# Designing a Minibinder Against a Predicted Alpha/Beta Hydrolase

The target is a predicted hydrolase of the alpha/beta superfamily, from Bacillota.

Target sequence: MVIKKDVLFTPANKTRGLHIYLPDNYNETNERYPVMYFFDGHNLFFDEDATYGKSWGLKDFLDGWGKDIIIVGLECGHEGNERLVEFCPYTFHGRFWGGTLNGTGHKTLQWMVSTLKPMIDLEYRTWPHREATGIAGSSMGGLMALCGAVCYNDCFSKAACVSSTVSPCMASVRRDIRSSSIQEDTRIYLSFGTEEAFLPDPSDPMKSLTAIHNLTVQKDLIERGVRTDLYCQIGGGHNEASWELQIPRFMDFLWR

Starting binder sequence: EPIITMSDFDKLLKLADELVKENDDDFDFDDDDEDDDLFRLVSFLIVMKDYFSHNGTDEFKFF

Backbone model:
Amino acid sequence: MVIKKDVLFTPANKTRGLHIYLPDNYNETNERYPVMYFFDGHNLFFDEDATYGKSWGLKDFLDGWGKDIIIVGLECGHEGNERLVEFCPYTFHGRFWGGTLNGTGHKTLQWMVSTLKPMIDLEYRTWPHREATGIAGSSMGGLMALCGAVCYNDCFSKAACVSSTVSPCMASVRRDIRSSSIQEDTRIYLSFGTEEAFLPDPSDPMKSLTAIHNLTVQKDLIERGVRTDLYCQIGGGHNEASWELQIPRFMDFLWR
Amino acid sequence: EPIITMSDFDKLLKLADELVKENDDDFDFDDDDEDDDLFRLVSFLIVMKDYFSHNGTDEFKFF
């Protein structure tokens, strides 16, 4: 079942939506569940809630998956550049921005760790330890999930980083992987689609710019002892319909 | 109040892709060259793909 509720997002002093998936038998048992925090919660479960009218179909997958989990979907800000800024852990400089993009993604992640997670663990029957806690998202949300597992590894042991916006910030991403405290039980899924990839090579889908950067991130993570799965989705685009097809792969990798 | 539209973005992306493909040198984002205009343009367009895929609008307002 999916519950919609509001939470105070203190970094912006604004209300944000939560879309919370609970197992169908939640009210019939005393079981505790792992939790995965997922960016863009409004796009996860129902087409009528999704910005472009197509959800990830995550509810239908979870209802048939055979392992029970709680999903906490965090809805983004919808005004102006709120999502871009709040889901960006880095600063981008340059004339193409009209100035500096000062990302506040670390404030978002800090709020998730210090406020949202304790609230969820108090209200719902969770396993609150890091080994039962994951983070996931796509695009800028995928970059946020990667940053969460790398820079906040004492909280998040598992990440699904789908079509993540790593290419513009490779130096920052690589620095964070090298300098962070990351435990070797960590699992990180990385993916990109061939139809969204930058500078594609028609003879080899693994030679696009996007592929090269995801391979580099994977190699750095493996060097730190992280278990990884890197998936190149043949025919995949930068959209929820393509990402829906990846759910069985990353959910089995992260949680089984 | 400068604005870029989704139509402007698609044109710029196609042009950037053509410019990079016509270069004999390998294009590489893991070099820390902040003065490379082509690197900065491609980085901007990658982030704009995220923006136009999630914000439910066909316009972007510069900072």

Nothing here was tested at the bench: the structures, and every effect on binding, are a computer model's predictions.

## Step 1: Phe29Leu + Val47His + Phe52Met + Phe60Tyr

The first step made four mutations in the starting design, which served as the template: Phe29Leu, Val47His, Phe52Met and Phe60Tyr. Together they were predicted to weaken binding greatly, so the template stayed as it was. In the template, Phe29, in a loop, lay against the target's Ser167, Leu209 and His213. Val47, on helix 2, filled a greasy spot between Phe92, Trp97 and Pro168 of the target, while the binder's Phe60, on strand 2, covered Trp97. Phe52 contributed a hydrogen bond from its backbone to the target's Tyr52. The model found no trustworthy placement for the variant, so its new contacts cannot be described. Histidine is more polar than valine and probably suits the spot at 47 less well, but the four effects cannot be separated.

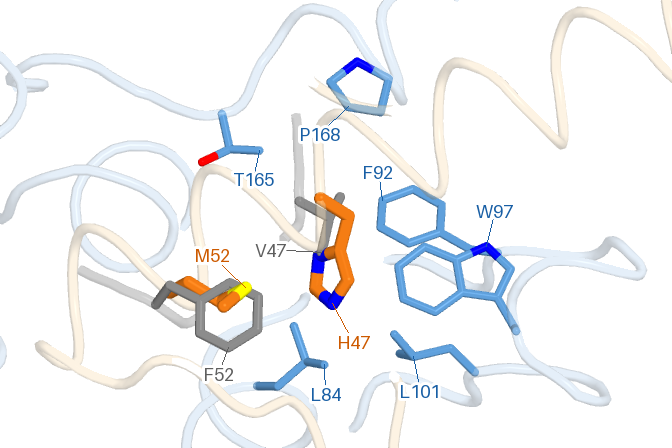
Val47His and Phe52Met, with the variant laid onto the earlier design's pose: old side chains gray, new ones orange, and target residues Leu84, Phe92, Trp97, Leu101, Thr165 and Pro168 blue. Dashes in these pictures mark polar contacts in a single prediction; the description keeps to bonds found in a majority of the models.

## Step 2: Leu41Lys + Phe44Asn + Ser53Leu + Phe63Leu

Next came Leu41Lys, Phe44Asn and Ser53Leu, all on helix 2, with Phe63Leu in a loop near the end of the chain. This set, too, was predicted to weaken binding by a large margin, and the template was kept. Leu41 and Phe44 had both rested on the target's Phe96, and Phe44 also touched Trp97. Phe63 sat among Asn81, Leu84, Val85, Trp97 and Leu101, and its backbone was hydrogen-bonded to the backbone of Trp97. Ser53 only grazed Tyr52 and His238. Again the variant had no reliable modelled position. A likely contributor is the placing of a charged lysine and a polar asparagine where the target offers aromatic rings.

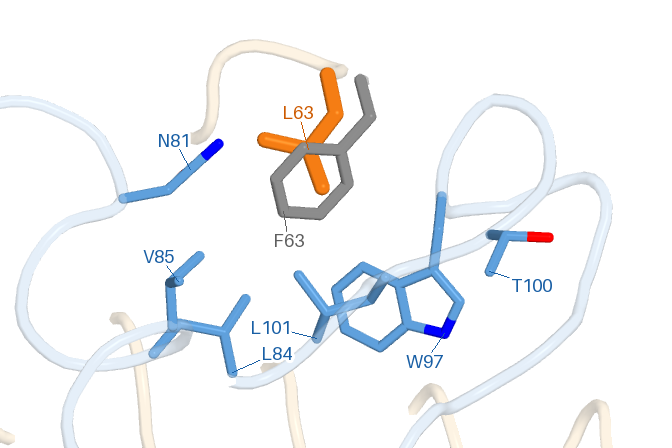
Phe63Leu, with target residues Asn81, Leu84, Val85, Trp97, Thr100 and Leu101.

## Step 3: Arg40Tyr + Phe44Tyr + Ile46Leu + Phe63Met

Step 3 combined Arg40Tyr, Phe44Tyr, Ile46Leu and Phe63Met. The prediction was much weaker binding, and the template did not change. On helix 2, Arg40 had lain along the target's Phe96, Phe44 had covered Phe96 and Trp97, and Ile46 had touched Pro168 and Phe198. Phe63 had the same hydrophobic surroundings as before. No dependable pose emerged for the variant. Methionine at 63, like leucine in step 2, lacks an aromatic ring, which may matter beside Trp97. Neither step tested that position alone.

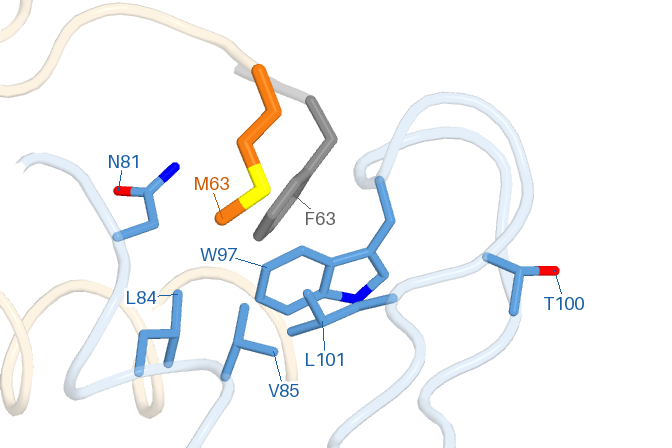
Phe63Met, with target residues Asn81, Leu84, Val85, Trp97, Thr100 and Leu101.

## Step 4: Lys49Tyr

Here a single mutation was made on helix 2, Lys49Tyr. It was predicted to weaken binding, and the template was retained. The lysine side chain had formed a hydrogen bond with the backbone of the target's Glu196 while lying against Phe198 and His238. Tyrosine kept the contacts with Phe198 and His238 but lost the hydrogen bond. Elsewhere, the binder's His54 lost its hydrogen bond to Arg83. Because only one residue changed, the loss belongs to this substitution. Tyrosine has no positive charge to offer near the acidic Glu196, which may be part of the reason.

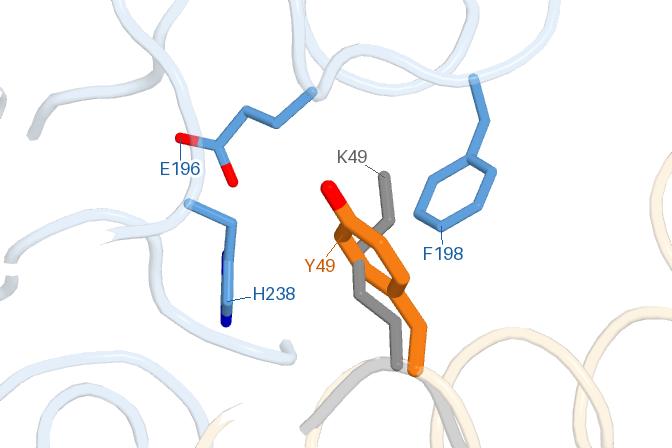
Lys49Tyr, with target residues Glu196, Phe198 and His238.

## Step 5: Phe44Leu + Val47Ala + Phe52Met + Phe60Tyr

The mutations in step 5 were Phe44Leu, Val47Ala, Phe52Met and Phe60Tyr. As a group they were predicted to weaken binding severely, leaving the template in place. Phe44 had covered the target's Phe96 and Trp97, and Val47 had been in contact with Phe92, Trp97 and Pro168. The modelled position of this variant could not be trusted either. Leucine and alanine are smaller than the residues they replaced, so they probably buried less of this hydrophobic surface. Phe52Met and Phe60Tyr had also been present in step 1, and their share remains unknown.

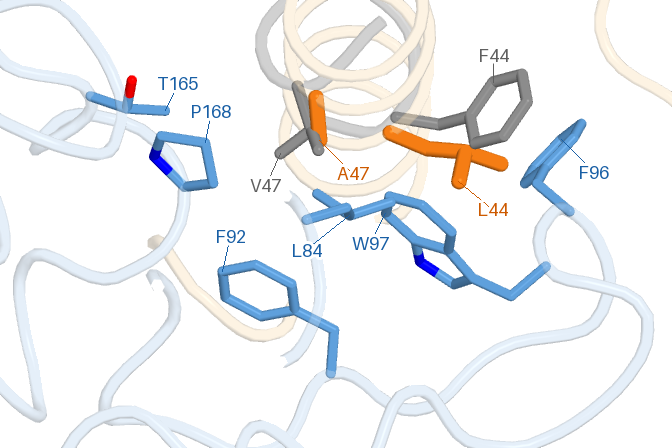
Val47Ala and Phe44Leu, with the variant laid onto the earlier design's pose and target residues Leu84, Phe92, Phe96, Trp97, Thr165 and Pro168.

## Step 6: Asp17His + Lys21Arg + Arg40Gln + Val42Leu

Two mutations on helix 1, Asp17His and Lys21Arg, were joined by two on helix 2, Arg40Gln and Val42Leu. The combination was predicted to strengthen binding and became the new template. Asp17 had only rested on the target's Leu199; His17 kept that contact and added a hydrogen bond from its side chain to the Leu199 backbone. Position 21 stayed at the edge of Pro200, and Gln40 still lay against Phe96, as the arginine had. Leu42 lightly touched Leu199, where valine had no lasting contact. The added hydrogen bond at 17 is a plausible source of the gain, but no mutation was tested separately.

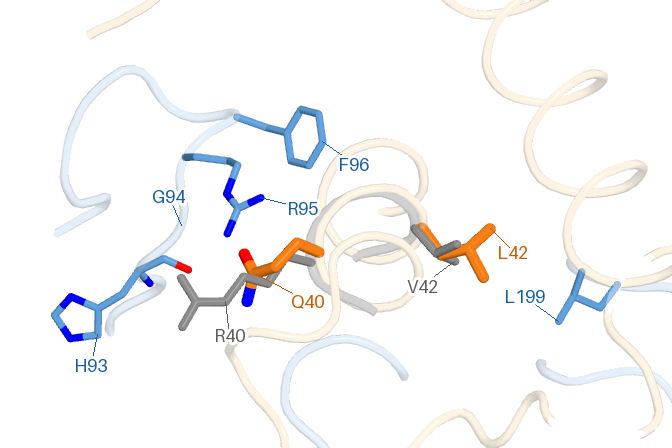
Arg40Gln and Val42Leu, with target residues His93, Gly94, Arg95, Phe96 and Leu199.

## Step 7: Lys49Arg

Step 7 returned to helix 2 with Lys49Arg alone. Predicted binding was essentially unchanged, and the template was not replaced. In the current template, Lys49 touched Phe198 and His238 of the target. Arginine kept both contacts and added a salt bridge to Glu196, a hydrogen bond to that residue's backbone and another to His238. The longer list of contacts did not bring a predicted gain, and the model does not show why. Perhaps the two positively charged side chains are close to interchangeable here.

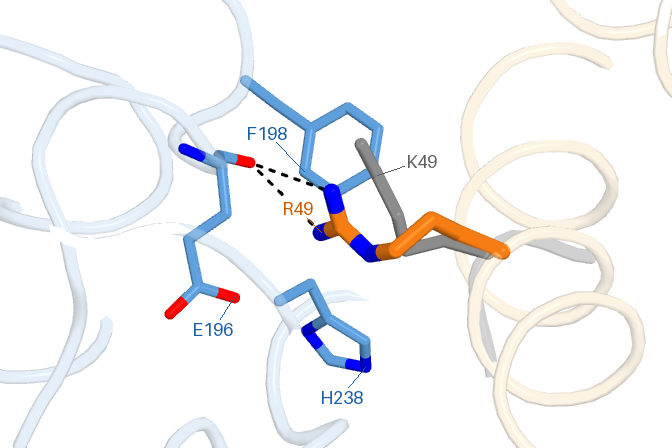
Lys49Arg, with target residues Glu196, Phe198 and His238.

## Step 8: Leu13Asn

On helix 1, Leu13Asn was made by itself. It was predicted to strengthen binding, so Asn13 was carried into the template. Both leucine and asparagine touched the target's Phe198. The neighbors moved more: Ala16, His17 and Val20 of the binder all came to rest on Phe198, His17 and Val20 gave up Leu199, and Ile46 left Phe198. The gain can be assigned to this mutation, but the contacts do not explain it, since some were exchanged for others.

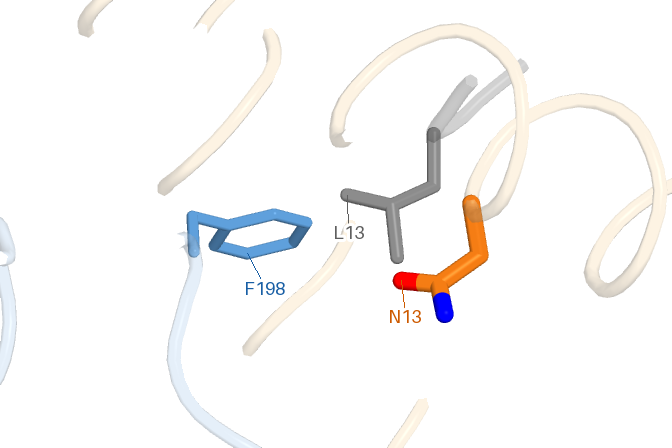
Leu13Asn, with target residue Phe198.

## Step 9: Arg21Asn + Asp24Asn + Asp37Glu + Asp50Gln

Step 9 changed charged residues on both helices: Arg21Asn, Asp24Asn, Asp37Glu and Asp50Gln. The prediction was far weaker binding, and the template was left alone. Arg21 had lain against the target's Pro200 and Pro202. Asp24 had touched Pro200 and paired with Lys207, Asp37 had paired with Arg95, and Asp50 had formed a salt bridge with Arg83. The Asp50 side chain was also hydrogen-bonded to Ser139 and to the backbone of Met140. The variant's placement was too uncertain to interpret. Asparagine and glutamine carry no charge, so they cannot replace the salt bridges at 24 and 50, which probably hurt.

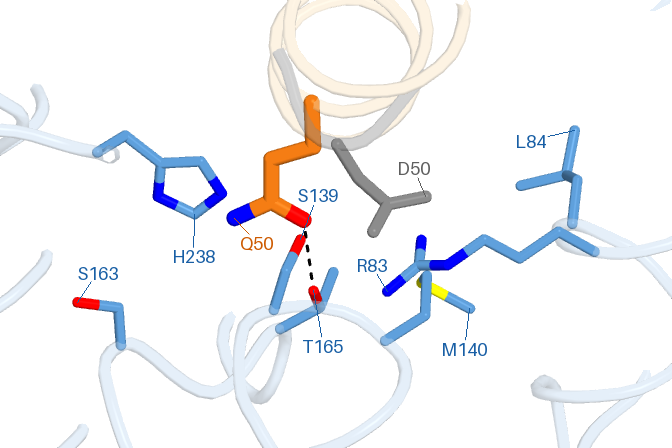
Asp50Gln, with target residues Arg83, Leu84, Ser139, Met140, Ser163, Thr165 and His238.

## Step 10: Lys49Met

Position 49 was changed alone once more, this time by Lys49Met. The model predicted no meaningful change in binding, and lysine stayed in the template. Lys49 now touched only the target's His238; methionine touched His238 and Glu196. Nearby, the binder's Met48 gained contact with Trp97 while Val47 lost Leu84. In this template the lysine had no modelled hydrogen bond or salt bridge to lose, which may be why an uncharged side chain of similar length did as well.

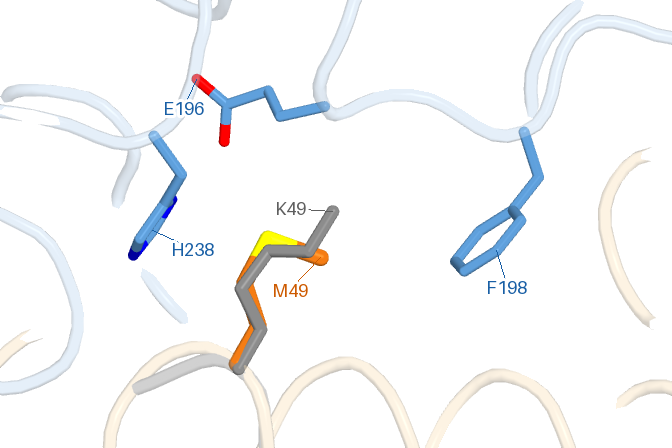
Lys49Met, with target residues Glu196, Phe198 and His238.

## Step 11: Arg21Glu + Asp35Ile + Phe39Trp + Val47Leu

This step brought together Arg21Glu, Asp35Ile, Phe39Trp and Val47Leu. They were predicted to weaken binding greatly, and the template held. Glu21 lost the contacts of Arg21 with the target's Pro200 and Pro202, and Ile35, in a loop, lost a backbone hydrogen bond to Arg95. Trp39 gained firm contact with Ser167, Leu209 and His213. Leu47 kept Phe92, Met140 and Pro168 and exchanged Leu84 for Trp97. On helix 1, Asn13, Ala16 and Val20 came away from Phe198. The larger tryptophan made more contact, but apparently not enough to offset the losses elsewhere.

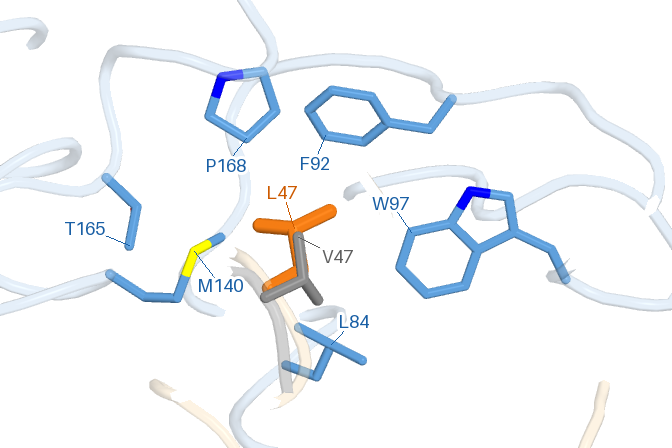
Val47Leu, with target residues Leu84, Phe92, Trp97, Met140, Thr165 and Pro168.

## Step 12: Phe27Tyr + Phe39Ser + Gln40Leu + Gly56Trp

Phe27Tyr, Phe39Ser, Gln40Leu and Gly56Trp were introduced together. Binding was predicted to become much weaker, and the template was kept. Phe27, in a loop, had rested on the target's Pro200; tyrosine merely skimmed Leu199. Ser39 lost the light contacts of phenylalanine. Leu40 still touched Arg95 and Phe96 but lost the hydrogen bond from the Gln40 side chain to the Arg95 backbone. Trp56 reached Thr51, and the backbone hydrogen bond from Gly56 to the target's Tyr52 disappeared. Leucine's side chain cannot form hydrogen bonds, so position 40 may have contributed, alongside the other three.

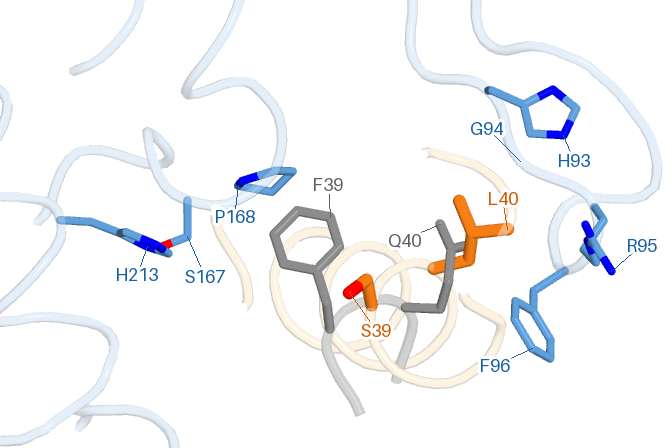
Gln40Leu and Phe39Ser, with target residues His93, Gly94, Arg95, Phe96, Ser167, Pro168 and His213.

## Step 13: Phe27Trp + Phe44Leu + Lys49Tyr + Asp50Leu

The next set was Phe27Trp, Phe44Leu, Lys49Tyr and Asp50Leu. It was predicted to cost a great deal of binding, and the template stood. These positions had supplied contact with the target's Pro200 (Phe27), cover for Phe96 and Trp97 (Phe44), contact with His238 (Lys49), and the polar network of Asp50 with Arg83, Ser139 and Met140. The model could not place the variant with confidence. Leucine at 50 can neither carry a charge nor form side-chain hydrogen bonds, a probable handicap beside Arg83.

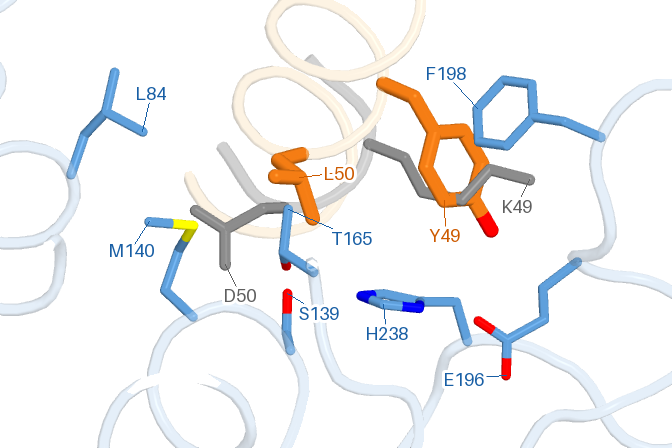
Asp50Leu and Lys49Tyr, with target residues Leu84, Ser139, Met140, Thr165, Glu196, Phe198 and His238.

## Step 14: Val20Ala + Phe29Val + Gln40Leu + Ser53Gly

Step 14 tried Val20Ala, Phe29Val, Gln40Leu and Ser53Gly. The outcome was a large predicted weakening, with no change of template. Val20 had touched the target's Phe198 and Pro200, whereas Ala20 touched Leu199. Phe29 had rested on Leu209; valine only brushed His213. Leu40 kept Phe96 but lost both its contact with Arg95 and the hydrogen bond to that residue's backbone. Position 53 remained marginal. Alanine and valine are smaller than the side chains they replaced, which probably left the hydrophobic contacts thinner.

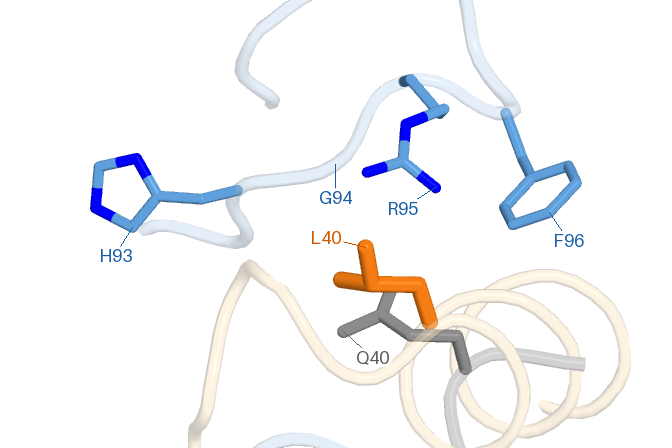
Gln40Leu, with target residues His93, Gly94, Arg95 and Phe96.

## Step 15: Met6Lys + Asp24Ala + Lys49Arg + Phe62Met

Step 15 joined Met6Lys and Asp24Ala on helix 1 to Lys49Arg on helix 2 and Phe62Met in the final loop. Together they were predicted to strengthen binding, and the variant became the template. Position 6 had no lasting contact before or after. Ala24 kept the target's Pro200 but gave up the salt bridge to Lys207. Arg49 gained a salt bridge to Glu196 and side-chain hydrogen bonds to its backbone and to His238. Met62 stayed against Trp97, as phenylalanine had. The new charge pairing at 49 may have helped, though the same mutation alone had changed little in step 7, so the credit remains shared.

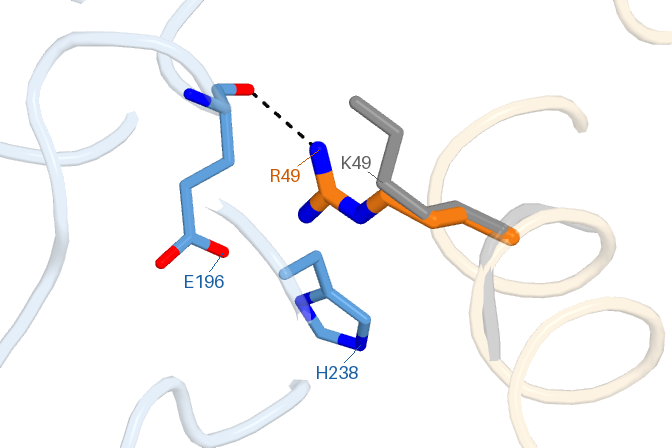
Lys49Arg, with target residues Glu196 and His238.

## Step 16: Leu41Phe + Arg49Asn + His54Trp + Met62Trp

Leu41Phe, Arg49Asn, His54Trp and Met62Trp made up step 16. They were predicted to weaken binding greatly, and the template was unchanged. Phe41 still lay on the target's Phe96, and Trp62 touched Gly98 as well as Trp97. Asn49, however, only brushed His238, losing the salt bridge and hydrogen bonds of arginine. Trp54 reached His42, Cys76 and His78 and still touched Arg83, but lost His54's hydrogen bond to Arg83 and its contact with Trp243. Asparagine is short and uncharged, so it could not replace arginine's pairing with Glu196; that is one likely cost among several.

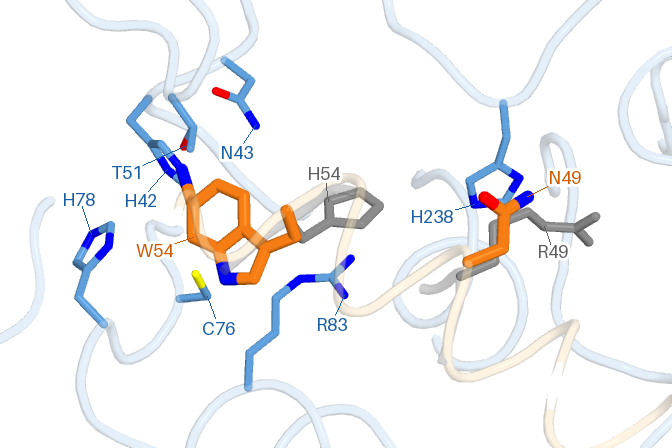
His54Trp and Arg49Asn, with target residues His42, Asn43, Thr51, Cys76, His78, Arg83 and His238.

## Step 17: Phe29Tyr + Leu45Arg + Arg49Lys + Asn55Gln

The mutations were Phe29Tyr, Leu45Arg, Arg49Lys and Asn55Gln. Once combined, they were predicted to reduce binding sharply, and the template remained. Tyr29 exchanged the target's Pro200 for Leu209 and kept Ile212. Arg45 still touched Phe198, as leucine had. Lys49 held the hydrogen bond to the Glu196 backbone but lost the salt bridge to that residue and the hydrogen bond to His238. Gln55 preserved the side-chain hydrogen bond to the Gly80 backbone. Many contacts survived, so they explain the size of the drop poorly; a charged arginine against the hydrophobic Phe198 is one possible cause.

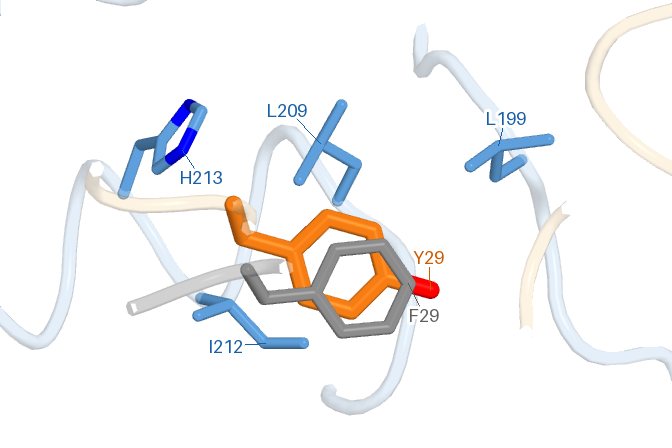
Phe29Tyr, with the old binder laid onto the new pose and target residues Leu199, Leu209, Ile212 and His213.

## Step 18: Ala24Lys + Asp37Ala + Phe44Arg + Asp50Asn

Step 18 consisted of Ala24Lys, Asp37Ala, Phe44Arg and Asp50Asn. It was predicted to weaken binding, and the template was not replaced. Lys24 lost the target's Pro200 and sat at the fringe of Lys207. Ala37 touched Phe96 but lost the salt bridge to Arg95. Arg44 gave up Phe96 and Trp97 for a side-chain hydrogen bond to the Gly99 backbone. Asn50 formed hydrogen bonds with Ser139, Thr165 and His238 but lost the salt bridge to Arg83. Removing two negative charges that faced target arginines probably contributed.

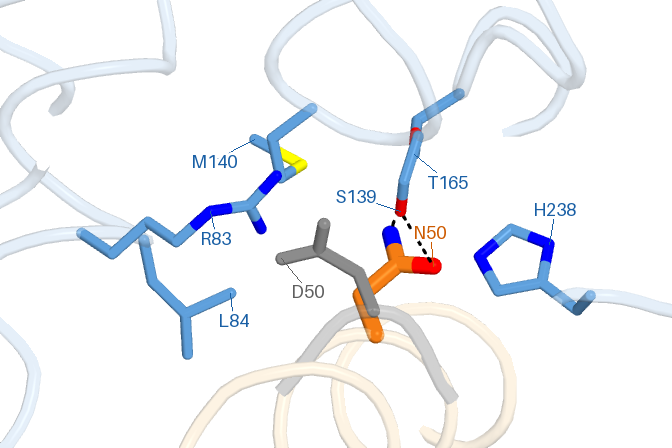
Asp50Asn, with target residues Arg83, Leu84, Ser139, Met140, Thr165 and His238.

## The final design

The template set in step 15 was the best design of the run, and it was predicted to bind far more strongly than the starting design.

Final binder sequence: EPIITKSDFDKLNKLAHELVRENADDFDFDDDDEDDDLFQLLSFLIVMRDYFSHNGTDEFKMF

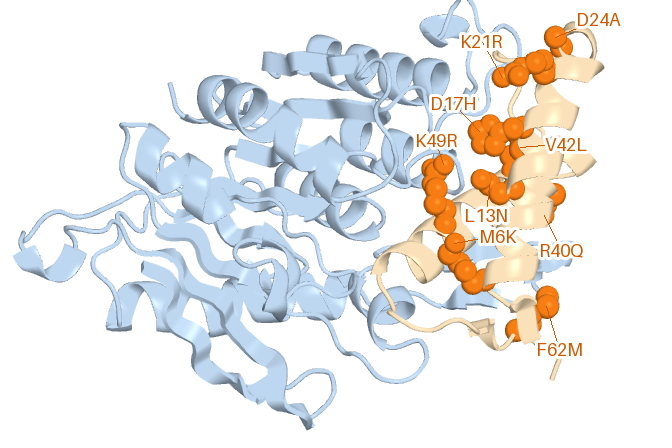
The whole final complex, with the target pale blue, the binder pale orange, and the side chains that differ from the start shown as orange spheres.

## What this target wants from a binder

The predictions favor a helix 2 that meets the target's aromatic patch, Phe92, Phe96 and Trp97, with hydrophobic side chains. Phe44 and Val47 belong there, supported by Leu41, and Phe60 and Phe63 cover Trp97 from the end of the chain. Every replacement tried at these five positions came in a losing group, so keeping them is prudent rather than proven. At 62, methionine was part of a winning set and tryptophan of a losing one.

Acidic side chains are favored opposite the target's arginines: Asp37 for Arg95 and Asp50 for Arg83. No replacement at either position appeared in a winning set, though none was tested alone. Gln40 seems to suit the Arg95 backbone, and leucine there lost that hydrogen bond in both trials.

Position 49 has the clearest evidence. Lysine, arginine and methionine were nearly equivalent in single tests, while tyrosine alone was predicted to weaken binding. A long, flexible side chain is the safer choice, and arginine can also pair with Glu196.

On helix 1, Asn13 is the only single mutation with a predicted gain, for reasons the contacts leave open. His17, Arg21 and Ala24 arrived in winning groups and meet the stretch from Ala197 to Pro202. Phe29 is best left in place, since leucine, valine and tyrosine all appeared in losing sets.

What to avoid, on this evidence, is polar or charged residues against the aromatic patch, the loss of the acidic partners, and the assumption that more contacts mean tighter predicted binding.